A methionine at the end of a helix, just before a short loop, lies in the middle of the site considered here on the FAD assembly factor SdhE from Rhodospirillales. A second helical patch and the target's C-terminal tail complete the surface offered to a 93-residue minibinder. Nothing has been tested at the bench, and all structures and effects on binding are model predictions.

Target sequence: MDAKRKRLLFHCTHMGMKENDVIFGDFAQAHLMDLSDQQVEALEVLLKNNDLDLFKWVMGKAPVPPEWDTDLMKRLQTFALEAKDA

Starting binder: MSAEEILKELAKEYKYFMGIVSKITPKSKKKHVKVAYKKLKPAFKKVYKLTNLLVKIYKGKDSEILQELKVFRNMVYITFRIARSTALDVLNN

In silico complex, binder last:
């Protein structure tokens, strides 16, 4: 795993909300290595948004602003709604 | 079971699950967390199973209800993950 993806994995597991640590941390652990460089860049920029907005968008609790409604956001939303094996 | 019967059972199991979760805080005493933690995963599994049955029932029927069930399912999972992490932090401090 390259240095950029390692930093991104750390960020996804150390966000401002515990809920986002679970959502984004699990997503990064499952998919970070199969994201394109463009999707990695999109995720880095997306994570600059405040945690509550990120949570609401990914969970479908608020509409996603067009500027953030990217292929990456769609992957996050699909991931969040999938059944999880516990 | 009908969707109505599953919803009634889900409400009961969810109340029990949230009661367990409420006893697992960073400031809770270890002996209380130890008792609650033993019950956490079984209670989560009951809620999760019932929720998945409802997701199955509403698949292809009411997309708005189906979406809300999937959101609820993920919220239950997140609640479990946070409670588990908190319990382990308290027990292993």
């Amino acid at each position: 795993m390259d240095a950029k993806r390692k930093r991104l994995l750390f960020h996804c597991t150390h966000m401002g909300m515990k809920e986002n640590d679970v959502i984004f941390g699990d997503f990064a652990q499952a998919h970070l290595m199969d994201l394109s460089d463009q999707q990695v860049e999109a995720l880095e920029v997306l994570l600059k948004n405040n945690d509550l907005d990120l949570f609401k968008w990914v969970m479908g609790k608020a509409p996603v602003p067009p500027e953030w409604d990217t292929d990456l956001m769609k992957r996050l939303q699909t991931f969040a709604l999938e059944a999880k094996d516990a | 079971m009908s969707a109505e019967e599953i919803l009634k059972e889900l409400a009961k199991e969810y109340k029990y699950f949230m009661g367990i979760v409420s006893k697992i805080t960073p400031k809770s005493k270890k002996k209380h967390v130890k008792v609650a933690y033993k019950k956490l995963k079984p209670a989560f599994k009951k809620v999760y199973k019932l929720t998945n049955l409802l997701v199955k029932i509403y698949k292809g029927k009411d997309s708005e209800i189906l979406q809300e069930l999937k959101v609820f399912r993920n919220m239950v999972y997140i609640t479990f993950r946070i409670a588990r992490s908190t319990a382990l932090d308290v027990l292993n401090n």

The binder initially makes most of its contacts through its third helix. Binder M75 rests on target F55 and M59, binder I78 on target E19, I23 and M59, and binder R81 forms a salt bridge with target D26. From the second helix, binder F44 and Y48 reach the target's tail.

Trial 1 introduces K70V, V71M and R81F, which together compute as strongly negative for binding against the starting design. Binder K70 originally packs on target L81, binder V71 grazes target M59 and L81, and binder R81 lies against target V22 while pairing with D26. The variant has no reliable pose. Phenylalanine cannot form the salt bridge, a plausible but unisolated cause.

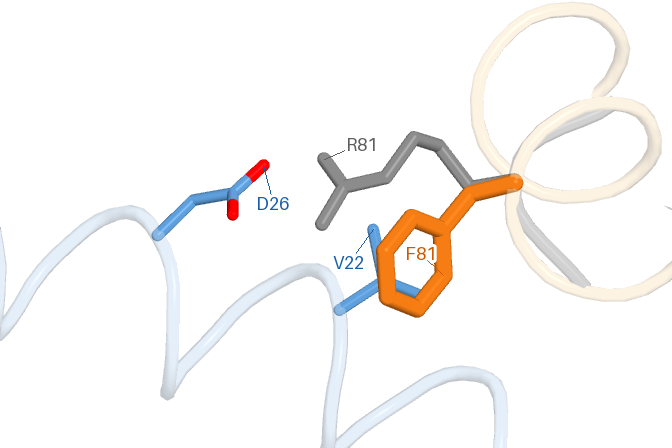
R81F is overlaid on the earlier pose near target V22 and D26, with the old side chain gray, the new one orange and target residues blue. These views use one predicted model apiece and draw its polar contacts as dashes; the text counts only contacts that most of the models share.

After F44L, Q67M and Y77M in trial 2, predicted binding deteriorates sharply, and the model cannot place the binder with confidence. Binder F44 and Y77 normally cover target A86 and K84, respectively, while binder Q67 only brushes target L81. Removing both aromatic rings may leave the flexible tail without a broad surface to rest on.

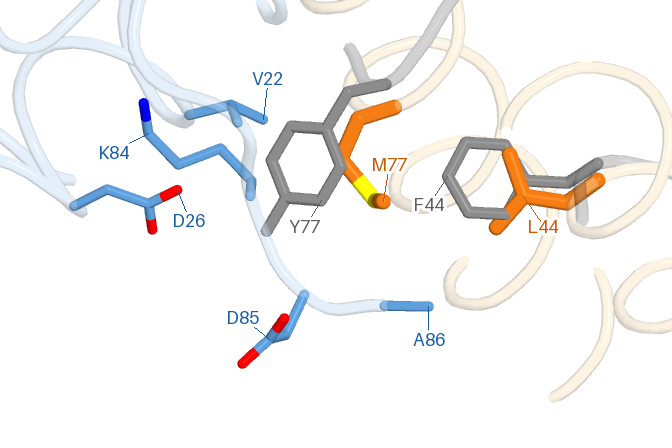
Y77M and F44L are shown with target V22, D26, K84, D85 and A86.

Per the model, K41W with Y77Q in trial 3 probably impairs recognition severely. No dependable complex emerges. Binder K41 has only marginal contact with target A86, and tryptophan adds considerable bulk there. Glutamine again removes the ring that binder Y77 sets against target K84, though either change could be responsible.

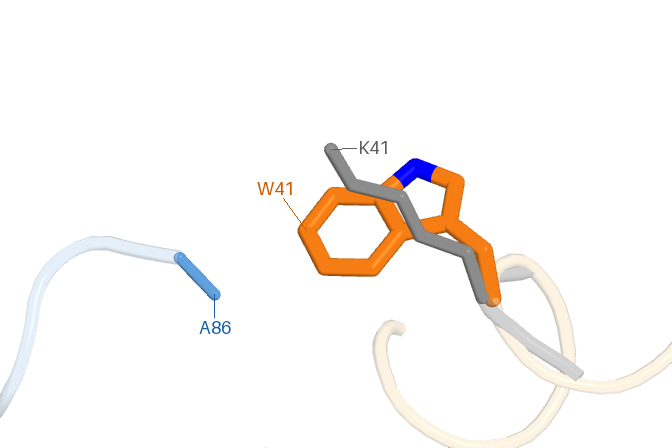
K41W is overlaid on the earlier pose beside target A86.

In trial 4, K15E and N52V compute as positive for binding, and both are carried forward in the new running best. Binder position 15, in the first helix, has no steady target contact before or after, and position 52, in the second, loses a faint one with target A83. Meanwhile, binder N74 trades packing on target M59 and A80 for packing on L81 and gains a hydrogen bond to the E82 backbone. These contacts do not clearly explain the gain.

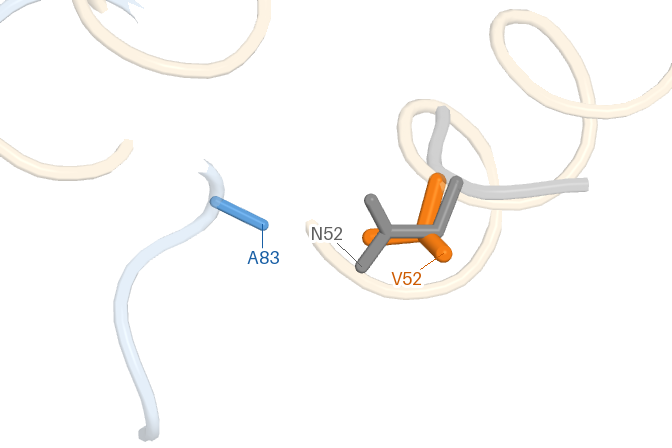
N52V is shown near target A83.

With Q67R, R73E and I82W in trial 5, expected binding falls far below the running best, and the pose becomes uncertain. Binder Q67 is peripheral, but binder R73 hydrogen-bonds to the backbone of target L81 and packs on A83. Glutamate cannot donate such a bond. Tryptophan may also be too large where binder I82 fits against target K18 and E19.

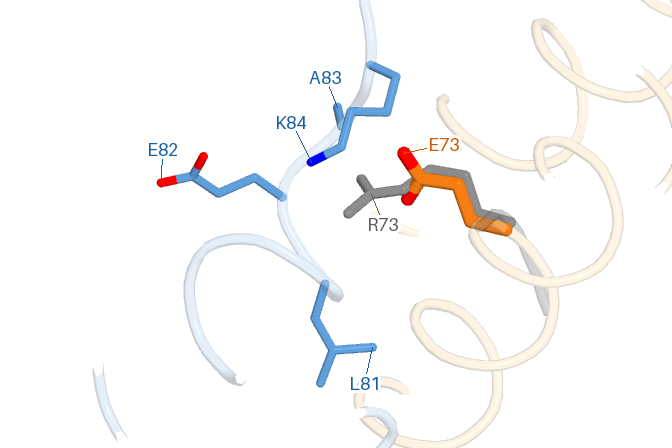
R73E is overlaid on the earlier pose beside target L81, E82, A83 and K84.

Trial 6 pairs F44L with N74D, which the model suggests greatly weakens recognition. No credible pose is found. Binder N74 hydrogen-bonds to the backbone of target A80 and E82, and aspartate would replace its amide with a negative charge beside the nonpolar target L81. That is probably costly, although the loss of the binder's ring over target A86 may also contribute.

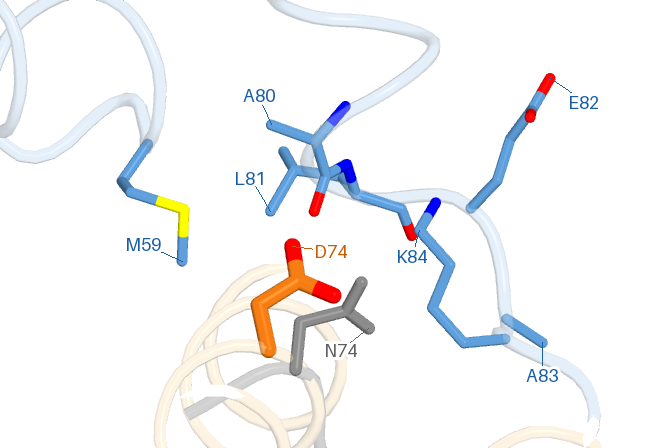
N74D is overlaid on the earlier pose among target M59 and A80 through K84.

Computed against the running best, Y48V and Y77A in trial 7 are strongly negative for binding, leaving the binder's placement unresolved. Both binder tyrosines pack on target K84, and Y48 also hydrogen-bonds to its backbone. Valine and alanine lack their reach and hydroxyl groups, so the tail presumably loses two supports at once.

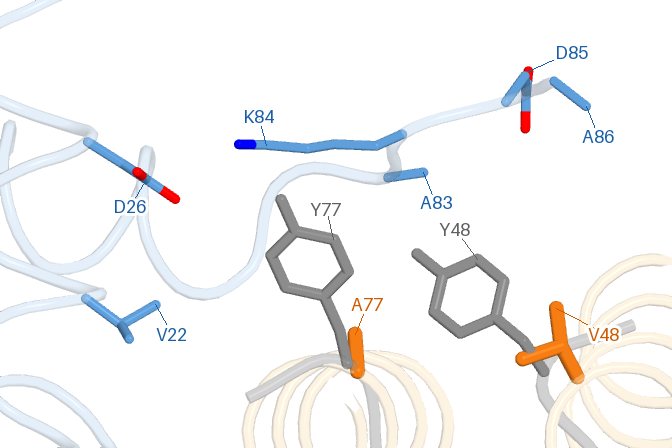
Y77A and Y48V are shown with target V22, D26 and A83 through A86.

After V71T and R81K in trial 8, modelled binding deteriorates greatly. The binder's new lysine nevertheless keeps the contact with target V22 and the salt bridge to D26. Binder T71 only skims target M59 and L81, whereas valine packs on L81, but binder K70 gains contact with L81 and binder I78 with target V22. The contacts do not account for so large a decline, and a retained salt bridge is evidently no guarantee.

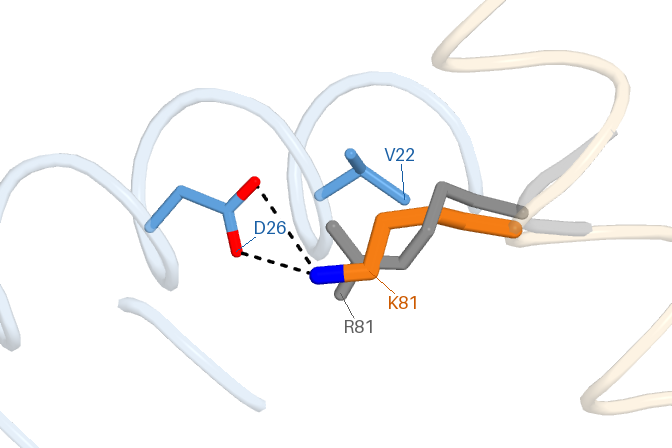
R81K is shown beside target V22 and D26.

According to the model, F44L, R73N and R81Q in trial 9 probably damage recognition badly, and no trustworthy pose remains. Asparagine may be too short to reach the target L81 backbone as binder R73 does, and glutamine has no charge to pair with target D26. The binder also gives up its phenylalanine over target A86.

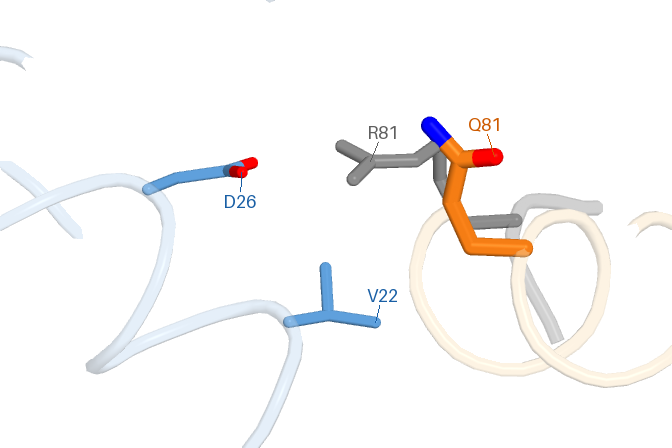
R81Q is overlaid on the earlier pose near target V22 and D26.

Trial 10 combines Q67H, N74L and D89F, and the computed effect is positive for binding. All three are carried forward in the running best. Binder H67 hydrogen-bonds to the backbone of target M59 and packs on G60, where glutamine made only glancing contact. Binder L74 gives up the asparagine's backbone hydrogen bonds but packs on target M59, A80 and L81, a nonpolar cluster that appears to suit leucine. Binder position 89 still has no steady contact. Elsewhere, binder K70 packs on target L81, and binder Y77 gains packing on target V22 and a hydrogen bond to D26.

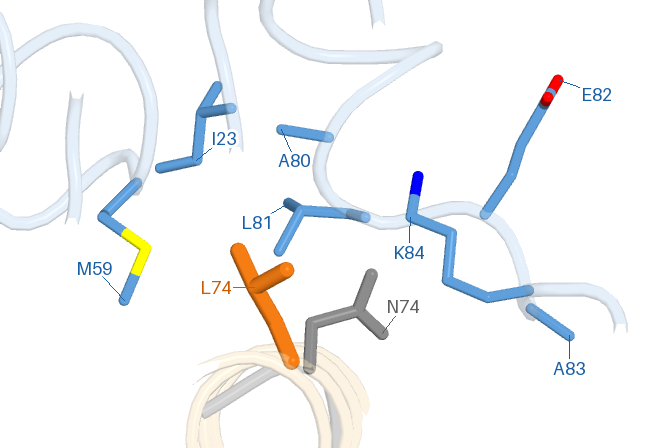
N74L is shown among target I23, M59 and A80 through K84.

Following H67L and I82Q in trial 11, predicted binding deteriorates. Binder L67 cannot make the histidine's hydrogen bond to target M59 and scarcely meets that part of the surface. Binder Q82 keeps target K18 but loses E19, and binder L74 loses its packing on target L81. A looser fit at both ends of the binder's contact strip may explain the decline.

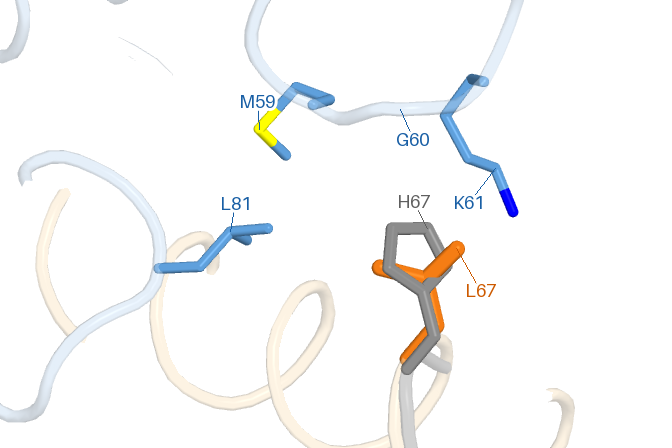
H67L is shown with target M59, G60, K61 and L81.

Per the model, Y48F, K70L and V71N in trial 12 probably impair recognition. Binder L70 packs on target L81 as lysine does. Binder N71 keeps the valine's contact with target M59, adding a hydrogen bond to its backbone and packing on K61. Without the hydroxyl, however, binder F48 loses the bond to the target K84 backbone and the packing on A86, which may outweigh those additions.

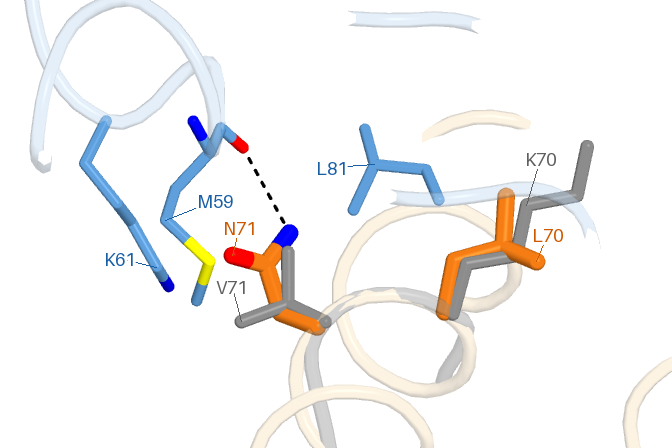
V71N and K70L are shown with target M59, K61 and L81.

In trial 13, H67Q and L74N compute as negative for binding against the running best. Binder Q67 loses the hydrogen bond to target M59. Binder N74 recovers its bonds to the target A80 and E82 backbone but packs only on L81, while binder V71 loses target M59 and binder Y77 loses target V22. Because both positions revert while binder F89 stays, the comparison supports H67 and L74 as a pair without separating them.

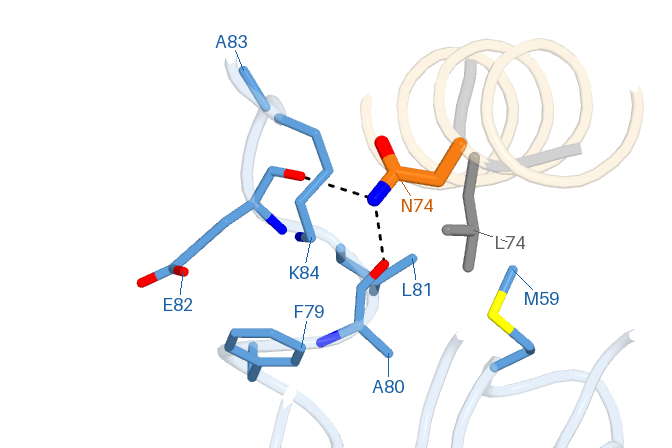
L74N is shown among target M59 and F79 through K84.

With E68D and R73F in trial 14, expected binding deteriorates sharply. Binder position 68 has no steady contact in either form. Binder F73 packs on target A80 and L81 but cannot make the arginine's backbone hydrogen bond, and the pose shifts. Binder Y48, K70 and L74 now touch target L81, T78 and Q77, respectively, while binder Y48 and H67 lose their hydrogen bonds. The arginine may therefore help hold the binder in register.

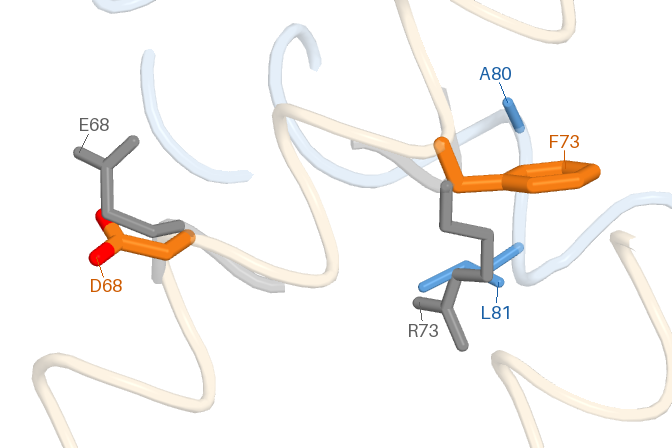
R73F and E68D are shown with target A80 and L81, with the old binder overlaid on the new pose.

The model indicates that R73H, Y77V and R81H in trial 15 probably impair recognition severely, and it settles on no pose. The histidines are shorter than the binder arginines that reach target L81 and D26, and are mostly uncharged. Valine is unlikely to span target V22 and K84 as binder Y77 does, and cannot hydrogen-bond to D26.

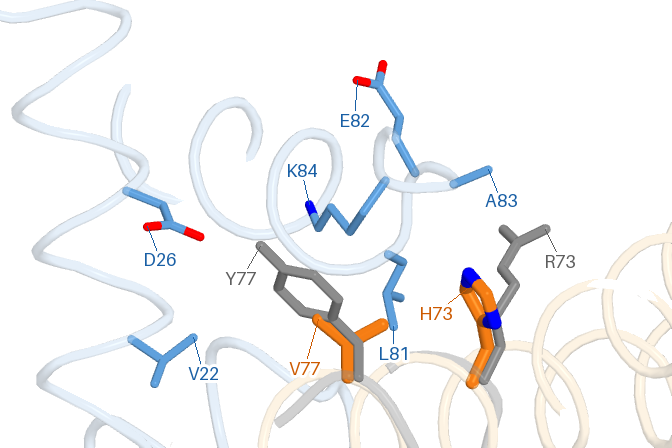
Y77V and R73H are overlaid on the earlier pose with target V22, D26 and L81 through K84.

For K45N, E68Q and R81L in trial 16, the computed effect is strongly negative for binding, with no convincing complex. Binder K45 only grazes target A86, and binder E68 has no steady contact. The likeliest cause is therefore the leucine, which might cover target V22 but cannot pair with D26.

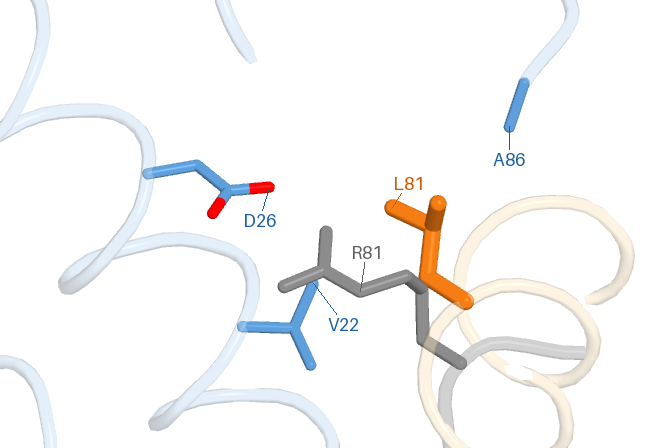
R81L is shown with target V22, D26 and A86.

The best design overall is that of trial 10, which carries K15E, N52V, Q67H, N74L and D89F. It has a confidently modelled interface and is predicted to bind far better than the starting design.

Final binder: MSAEEILKELAKEYEYFMGIVSKITPKSKKKHVKVAYKKLKPAFKKVYKLTVLLVKIYKGKDSEILHELKVFRLMVYITFRIARSTALFVLNN

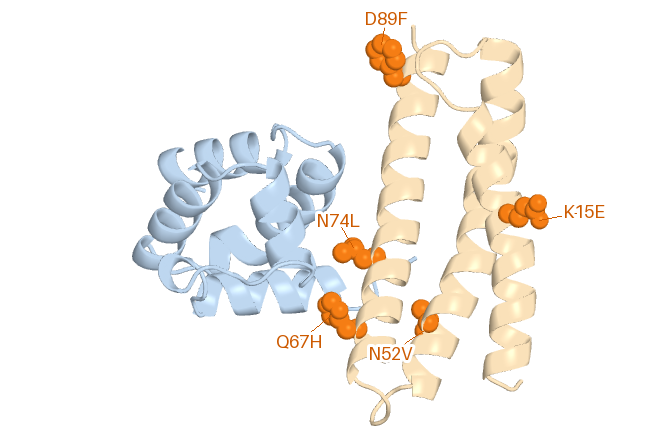
The final complex is shown with the target pale blue, the binder pale orange and side chains that differ from the start as orange spheres.

The predictions favor a nonpolar center on the binder's third helix, with leucine at 74 against target M59, A80 and L81, flanked by binder V71 and the lysine at 70. Binder M75 and I78 extend this surface over target F55 and I23, although neither is varied, and binder I82 covers target K18 and E19.

Around that center, the favored side chains combine packing with hydrogen bonding. Binder H67, R73 and Y48 engage the backbone of target M59, L81 and K84, respectively, while binder Y77 and R81 both cover target V22 and engage D26. Binder F44 supports the tail at target A86.

Every trial combines changes, so these preferences remain inferences. The predictions argue against replacing the binder's arginines at 73 and 81, even with lysine at 81, against removing its rings at 44 and 77 or its hydroxyl at 48, and against placing a negative charge at 74.